User: The target is bacterial large ribosomal subunit protein bL17.

Target sequence: MRHKKDIKKLGRNKGHRKALMRNLAISLFTHEKIITTEAKAKQLRRVVERLITLGKKGDLSSIRRINSFLNNRDITRKVREIAERYNDREGGYTRIIKIGQRRGDGAKSVIITLI

Starting nanobody, numbered sequentially: QVQLQESGGGLEQPGGSLRLSCATSGVFSRIINMGWYRQAPGKQRELVATFIGVSTIDYADFVEGRFTISRDNAKNTVYLQMNGLRPEDTAVYYCHAFLRPRGTSDTELYWGQGTQVTVSS

This is the structural model for those sequences.
């Protein structure tokens, strides 16, 4: 019998992962710091930095693209506000900080934060 | 001044169940992460399950639906219901919280003392 881990992985593809990334992004924009696994933080970084870049553009189509991903009008508005913080910056809007203090050790969790 | 207090560990047989509890005391404005890590002998500390914000839950892959995290916000308490226990689940289980204490401007990470879970082989 295959392990439940294998079944979970197979049956939880694109839709579940997208919902998780949406929820993590909402949490990061709300709290500006969260803890998650390193793997999820790296995925989240790409998502969040794209959303901030759209917020910096600020035109109607960009805002609609942000909301299309977040499905959350209040957080979409907050992304626009946060993006103003980065008008003089190109990329690098997040930082990932390892928990546990040792490089390469099994501490797979990180703090991801907006700069 | 913020403290985490864990309970519920113990010895079980394979396939058995345990329920861990962790209460957060002290004065703080909000909890951002709250949940559970574990560390087996000779291994590194790893995530088991955590709340992020109000309703987002992050489970480690090895949980495989066997564990369920829940909480009682009125008591600032998080629970871990552990079903289908296996010998490889043997570890010290640590409560953790990422929160901002009252009177501070930064979010800080707190750990409990740990509670031993042992699953006989």
């Amino acid at each position: 019998m295959r392990h439940k881990k294998d079944i979970k992985k197979l049956g939880r593809n694109k839709g579940h992962r997208k919902a998780l990334m949406r929820n993590l992004a909402i949490s990061l924009f709300t709290h500006e710091k969260i803890i998650t696994t390193e793997a999820k933080a790296k995925q989240l970084r790409r998502v969040v930095e794209r959303l901030i870049t759209l917020g910096k553009k600020g035109d109607l189509s960009s805002i609609r693209r942000i909301n299309s991903f977040l499905n959350n009008r209040d957080i979409t508005r907050k992304v626009r506000e946060i993006a103003e913080r980065y008008n003089d910056r190109e990329g690098g809007y997040t930082r990932i900080i390892k928990i546990g203090q040792r490089r390469g050790d099994g501490a797979k969790s990180v703090i991801i934060t907006l700069i | 001044q913020v403290q985490l207090q864990e309970s519920g560990g113990g010895l079980e047989q394979p396939g058995g169940s345990l329920r861990l509890s962790c209460a957060t005391s002290g004065v703080f404005s909000r909890i951002i992460n709250m949940g559970w890590y574990r560390q087996a002998p000779g291994k590194q500390r790893e995530l088991v399950a955590t709340f992020i914000g109000v309703s987002t839950i992050d489970y480690a892959d090895f949980v495989e639906g066997r564990f369920t995290i829940s909480r009682d916000n009125a008591k600032n308490t998080v629970y871990l219901q552990m079903n289908g226990l296996r010998p490889e689940d043997t570890a010290v289980y640590y409560c953790h919280a990422f929160l901002r204490p009252r009177g501070t401007s930064d979010t800080e990470l707190y750990w409990g003392q740990g509670t031993q879970v042992t699953v006989s082989s």

Reply: All structures and outcomes here are model predictions, untested by experiment.

User: Is binding better after N33M+H96Y+F98I, or not?

Reply: Not. It's predicted to be much worse. In the starting design, binder Asn33 hydrogen-bonds to the backbone of target Ile35, which His96 grazes, while Phe98 lies against target Lys33, Ile34, Ile35 and Ile111. The variant has no reliable placement. Methionine cannot reproduce the amide's hydrogen bonding, a possible cause, though three mutations share the result.

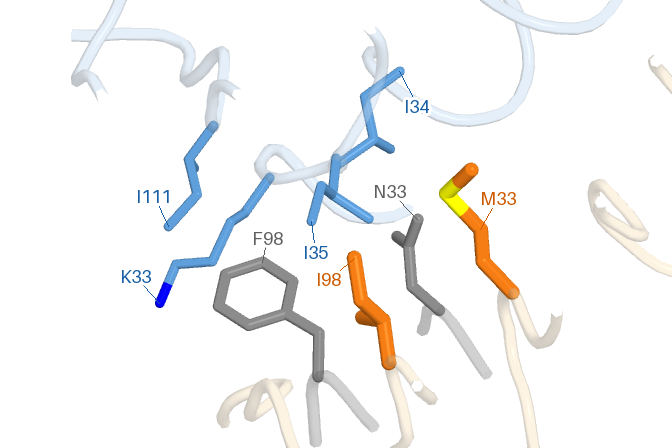
F98I and N33M by target Lys33, Ile34, Ile35 and Ile111, with old side chains gray, new ones orange and target residues blue. Dashes in these pictures mark polar contacts in a single prediction; only those that persist from model to model count as bonds in the text.

User: Say what R30K+N33W does to the interaction with the target.

Reply: It loosens the predicted interaction sharply, leaving the docking uncertain. Binder Arg30 only brushes target His31, and lysine keeps its charge. Suspicion falls more on tryptophan, which puts a bulky ring where Asn33 meets the target backbone.

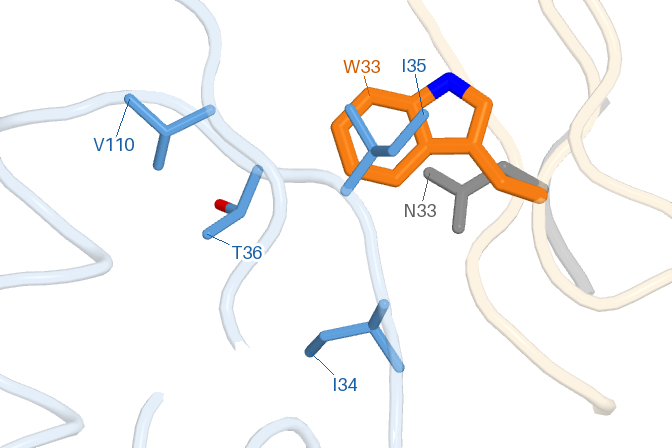
N33W, laid onto the earlier pose, near target Ile34, Ile35 and Thr36.

User: Assuming the T56P+Y59H+F98Y variant were built, would it beat the working design at binding the target?

Reply: Probably not; it's expected to fall far short. Binder Thr56 rests against target Asn23, Tyr59 skims target Lys40, and Phe98 covers the hydrophobic patch around target Ile35. No dependable complex emerges. Proline might distort CDR2, but its effect isn't isolated.

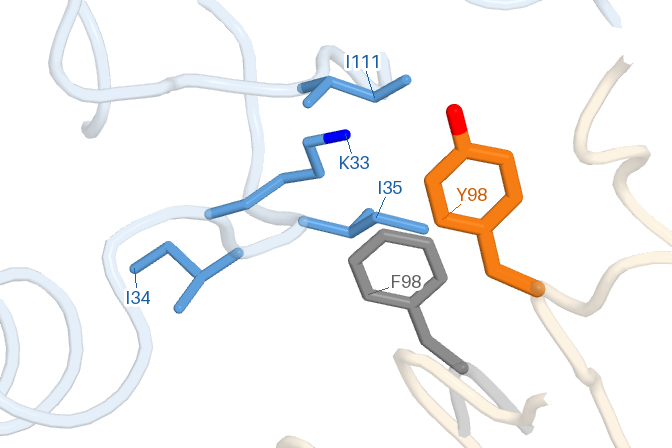
F98Y beside target Lys33, Ile34, Ile35 and Ile111.

User: Does N33A+D106N+L109Q improve complementarity at the interface?

Reply: No, modelled binding worsens greatly, with no clear pose. Alanine lacks binder Asn33's hydrogen-bonding group, neutralizing Asp106 forfeits its salt bridge to target Lys33, and glutamine makes Leu109's contact with target Ile99 polar. Any of these could matter.

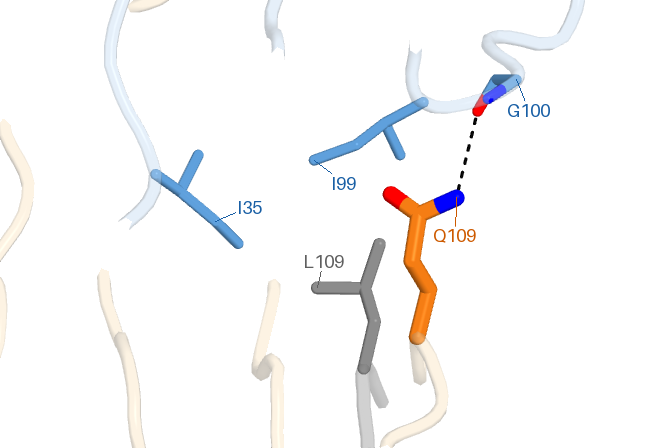
L109Q near target Ile35 and Ile99.

User: Is binding better after G53D+F98G+D106R, or not?

Reply: Not. The prediction is far worse, and the nanobody finds no settled position. Binder Gly53, at the edge of target His31, gains a charge. Glycine strips away the Phe98 ring, and Arg106 puts a positive charge where aspartate pairs with target Lys33. Lost packing and repulsion are both plausible.

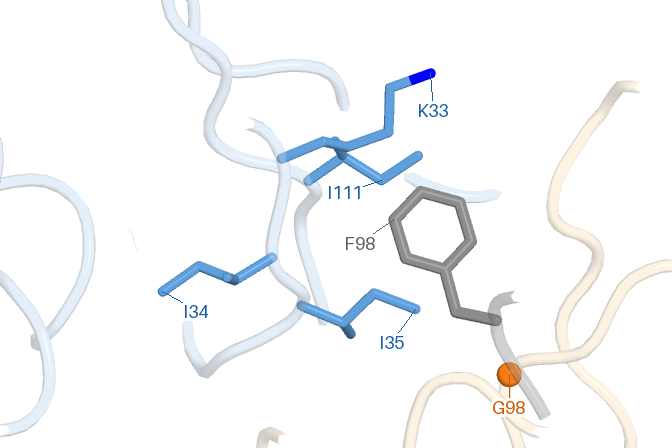
F98G by target Lys33, Ile34, Ile35 and Ile111.

User: Say what I32F+D58E+F98L does to the interaction.

Reply: It loosens it greatly in the model, and the new contacts can't be trusted. Binder Ile32 fits against target His31 and Ile34, while Asp58 hydrogen-bonds to target Thr36 and forms a salt bridge with Lys40. Larger replacements may overfill those sites, and leucine also shrinks the side chain at 98.

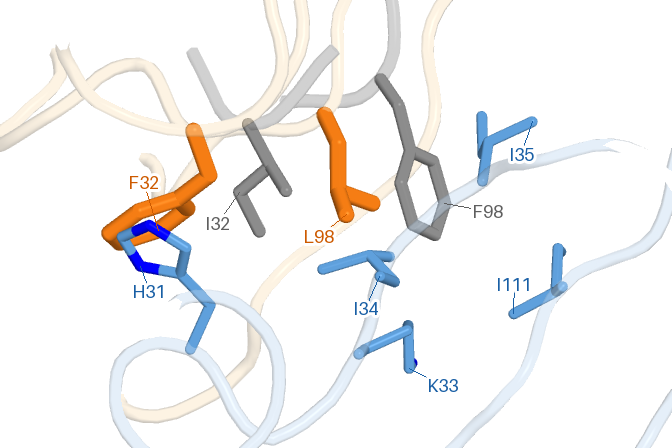
F98L and I32F near target His31, Lys33, Ile34, Ile35 and Ile111.

User: Would D58N+T107Y, if built, beat the working design?

Reply: Probably not; it's predicted to fall well short, without a credible pose. Asparagine keeps binder Asp58's shape but loses the charge that pairs with target Lys40. Tyrosine adds bulk where Thr107 just reaches target Lys33. Either could be responsible.

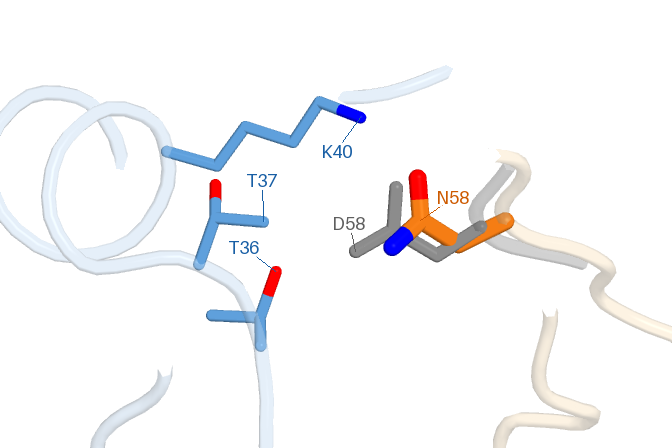
D58N, laid onto the earlier pose, by target Thr36, Thr37 and Lys40.

User: Does R30I+H96Y+F98L improve complementarity?

Reply: Yes, predicted binding improves, and this becomes the working design. Binder Ile30 and Tyr96 turn glancing contacts into packing against target His31 and Ile35, respectively. Leu98 keeps target Lys33, Ile34 and Ile35 but loses Ile111. Elsewhere, binder Ile52 gains target Leu24 and Thr36, and Thr107 settles against target Lys33, although Asp58 loses its hydrogen bond.

Broader nonpolar contact may explain the gain. Tyr96 and Leu98 each appear in an earlier losing variant, so their companions evidently matter.

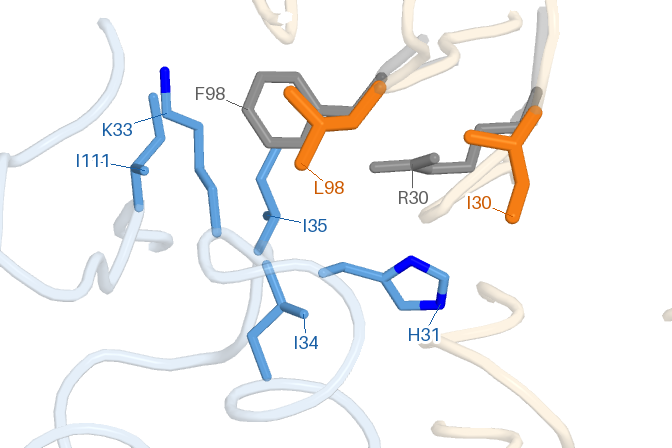
F98L and R30I by target His31, Lys33, Ile34, Ile35 and Ile111.

User: Is binding better after I52K+L109F, or not?

Reply: Not. It's computed to be much worse, with the placement unresolved. Binder Ile52 nestles among target Leu24, Ile34 and Thr36, a largely nonpolar spot that probably suits lysine poorly. Phenylalanine also enlarges Leu109, now only lightly touching target Ile35 and Ile99.

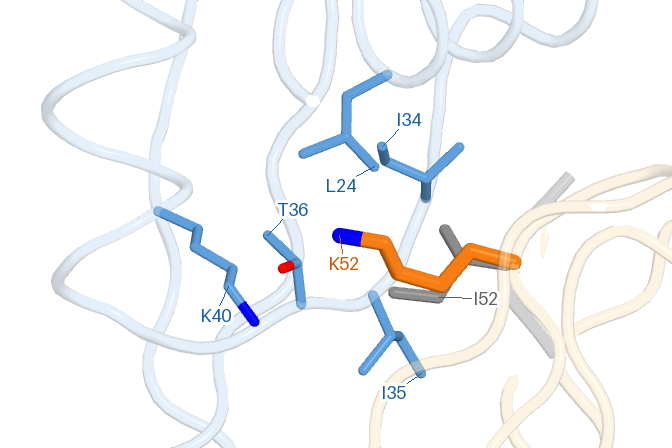
I52K, laid onto the earlier pose, near target Leu24, Ile34 and Thr36.

User: Say what I52Q+L98F does to the interaction.

Reply: It loosens the predicted interaction severely, and no convincing complex forms. Phenylalanine at binder position 98 already fits the isoleucine patch in the starting design. That points tentatively to glutamine, which brings a polar group to Ile52's site beside target Leu24 and Ile34.

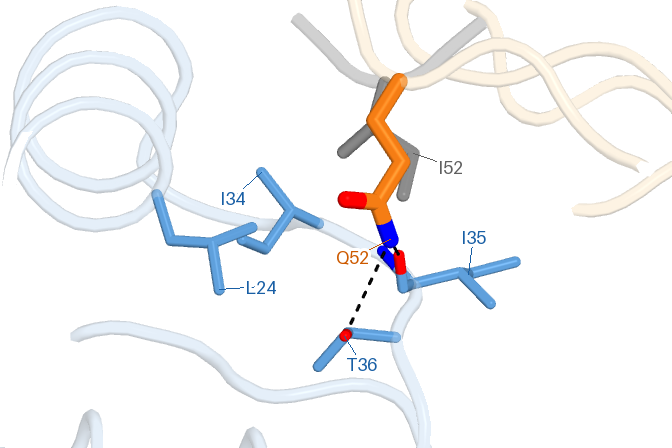
I52Q by target Leu24, Ile34, Ile35 and Thr36.

User: Assuming I30S+L98E were built, would it beat the working design?

Reply: Probably not; the model puts it far behind and cannot dock it reliably. Serine offers less surface than binder Ile30 does to target His31. Glutamate at 98 could conceivably pair with target Lys33, but burying its charge against Ile34 and Ile35 is likely costly.

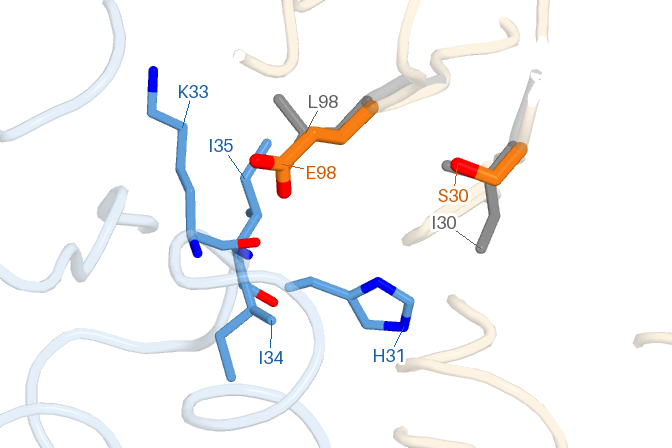
L98E and I30S, laid onto the earlier pose, near target His31, Lys33, Ile34 and Ile35.

User: Does G53Y+S55R+R100K improve complementarity?

Reply: No, predicted binding worsens markedly, and the pose becomes doubtful. Binder Gly53 grazes target Ser27 and His31, Arg100 grazes His31, and Ser55 has no lasting contact. These faint contacts explain little, though tyrosine may not fit where glycine approaches the target helix.

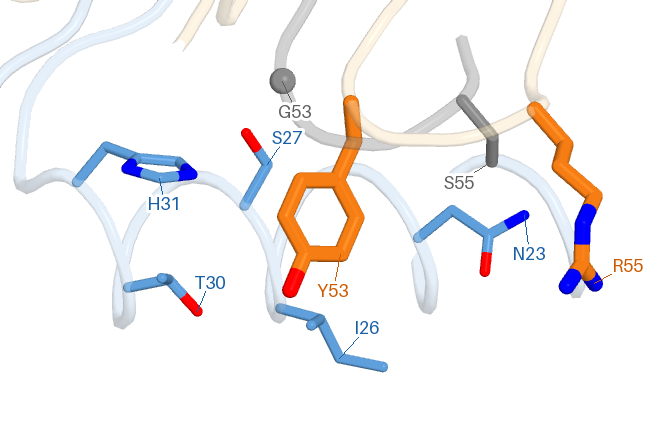
G53Y and S55R near target Asn23, Ser27 and His31.

User: Is binding better after S29G+V54P+L98Y, or not?

Reply: Better, yes, by prediction, so all three carry forward. Binder Tyr98 keeps leucine's partners and regains target Ile111. Gly29, like the serine before it, stays off the target, and Pro54 gives up valine's light touch on target Ser27. In the framework, Leu47 gains target Thr36 and Ser109, and Gln44 hydrogen-bonds to the backbone of target Ala107. Meanwhile, binder Ile30 loses its packing with His31, and Ile52 with Leu24 and Thr36.

The ring's reach may help, as may altered loop shapes. Tyr98 also appears in round three's losing variant, so it is no guarantee.

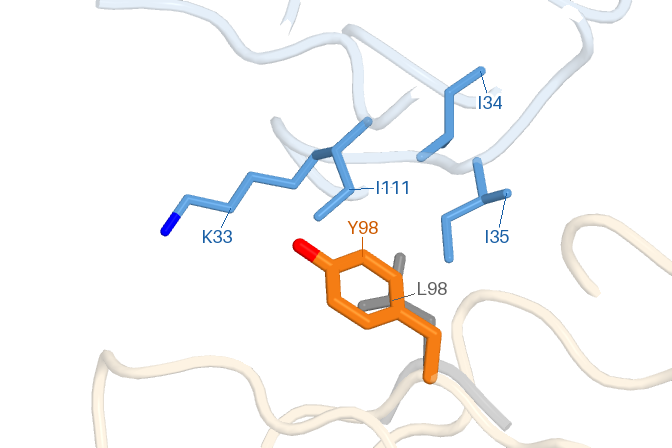
L98Y by target Lys33, Ile34, Ile35 and Ile111.

User: Say what I52V+G53R+T107S does to the interaction.

Reply: It loosens it considerably in the prediction. Binder Val52 loses isoleucine's contact with target Ile34 and merely skims Leu24 and Ser27. Arg53 brushes target Ser27 instead of His31, and Ser107 has less hold on target Lys33 than threonine. The new Gln44 and Leu47 contacts vanish too. Binder Asp106 regains a salt bridge to Lys33, apparently too little to offset the thinner packing.

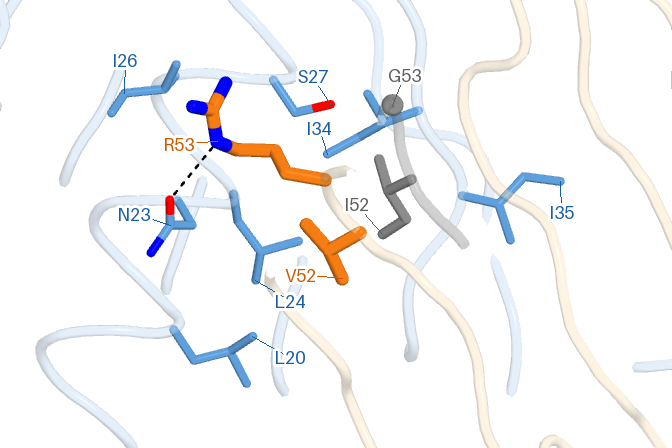
I52V and G53R near target Leu24, Ser27 and Ile34.

User: Would I32L+D58I+Y96L, if built, beat the working design?

Reply: Probably not; it's expected to trail badly. Binder Leu32 keeps target His31 but loses Ile34. Asp58 has both its Thr36 hydrogen bond and Lys40 salt bridge in the working design; isoleucine touches those target residues but forms neither. Leu96, like Tyr96 at this stage, only grazes target Ile35. The nanobody shifts, gaining Leu109's contact with target Ile99 but shedding the recent Gln44 and Leu47 contacts. Losing the polar anchor plausibly contributes.

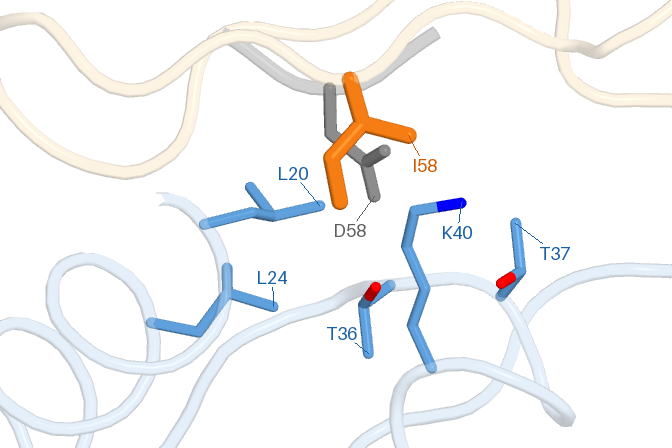
D58I by target Thr36, Thr37 and Lys40.

User: Does F28D+T104S improve complementarity?

Reply: Binding improves in the model, yes, and both mutations join the working design. Neither binder position, in CDR1 and CDR3 respectively, makes a lasting target contact before or after, and Gln44 loses its hydrogen bond to target Ala107. The contacts don't explain this gain.

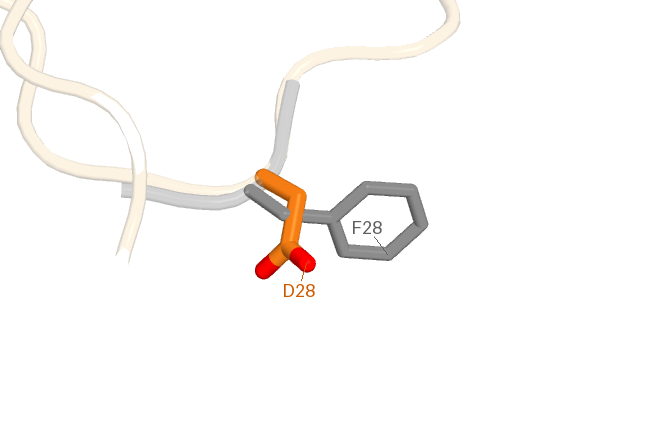
F28D, with no target residue close enough to be drawn.

User: Is binding better after R100N+L109W, or not?

Reply: Not. It's predicted to be far worse, with no trustworthy arrangement. Binder Arg100 now hydrogen-bonds to the backbone of target His31, which the shorter asparagine may not reach. Tryptophan may crowd the spot where Leu109 skirts target Ile35 and Ile99.

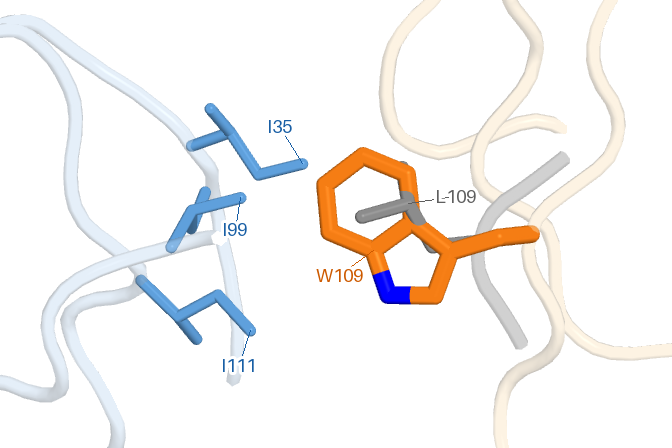
L109W near target Ile35, Ile99 and Ile111.

User: Which design comes out best, and what does this target want?

Reply: The round sixteen design, carrying F28D+S29G+R30I+V54P+H96Y+F98Y+T104S, has a confidently modelled interface and far better predicted binding than the start.

Its sequence: QVQLQESGGGLEQPGGSLRLSCATSGVDGIIINMGWYRQAPGKQRELVATFIGPSTIDYADFVEGRFTISRDNAKNTVYLQMNGLRPEDTAVYYCYAYLRPRGSSDTELYWGQGTQVTVSS

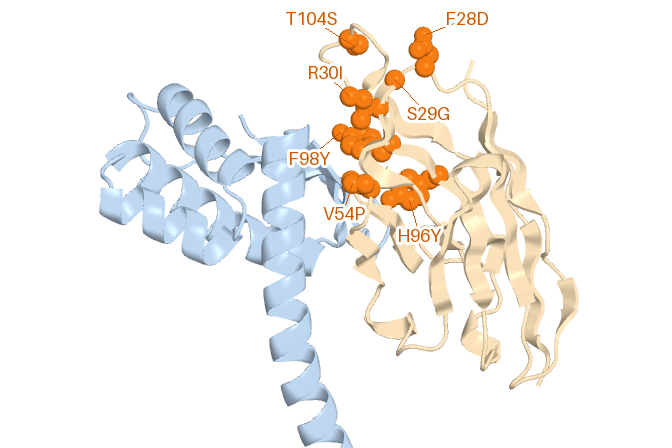
The final complex, with target pale blue, binder pale orange and side chains that differ from the start as orange spheres.

The predictions favor nonpolar cover over the target strand from Lys33 to Ile35: isoleucine at binder positions 32 and 52, and a sizeable hydrophobic side chain at 98. Leucine can serve there, while tyrosine and phenylalanine also reach target Ile111.

Around that core they favor precise polar partners. Binder Asn33 bonds to the backbone of target Ile35, Asp58 to Thr36 and Lys40, and Arg100 to the backbone of His31. The framework contributes as well, with binder Tyr37 and Leu47 at target Ser109 and Gln44 at Gln101. At the edges, binder Thr56 meets target Asn23, Tyr59's backbone meets Lys40, and Thr107 meets Lys33.

The predictions argue against replacing binder Asn33 or Asp58, making 52 polar or smaller, putting glycine or a charge at 98, and adding bulk at 53 or 109. Every round changes several residues at once, so these preferences are inferred from combinations.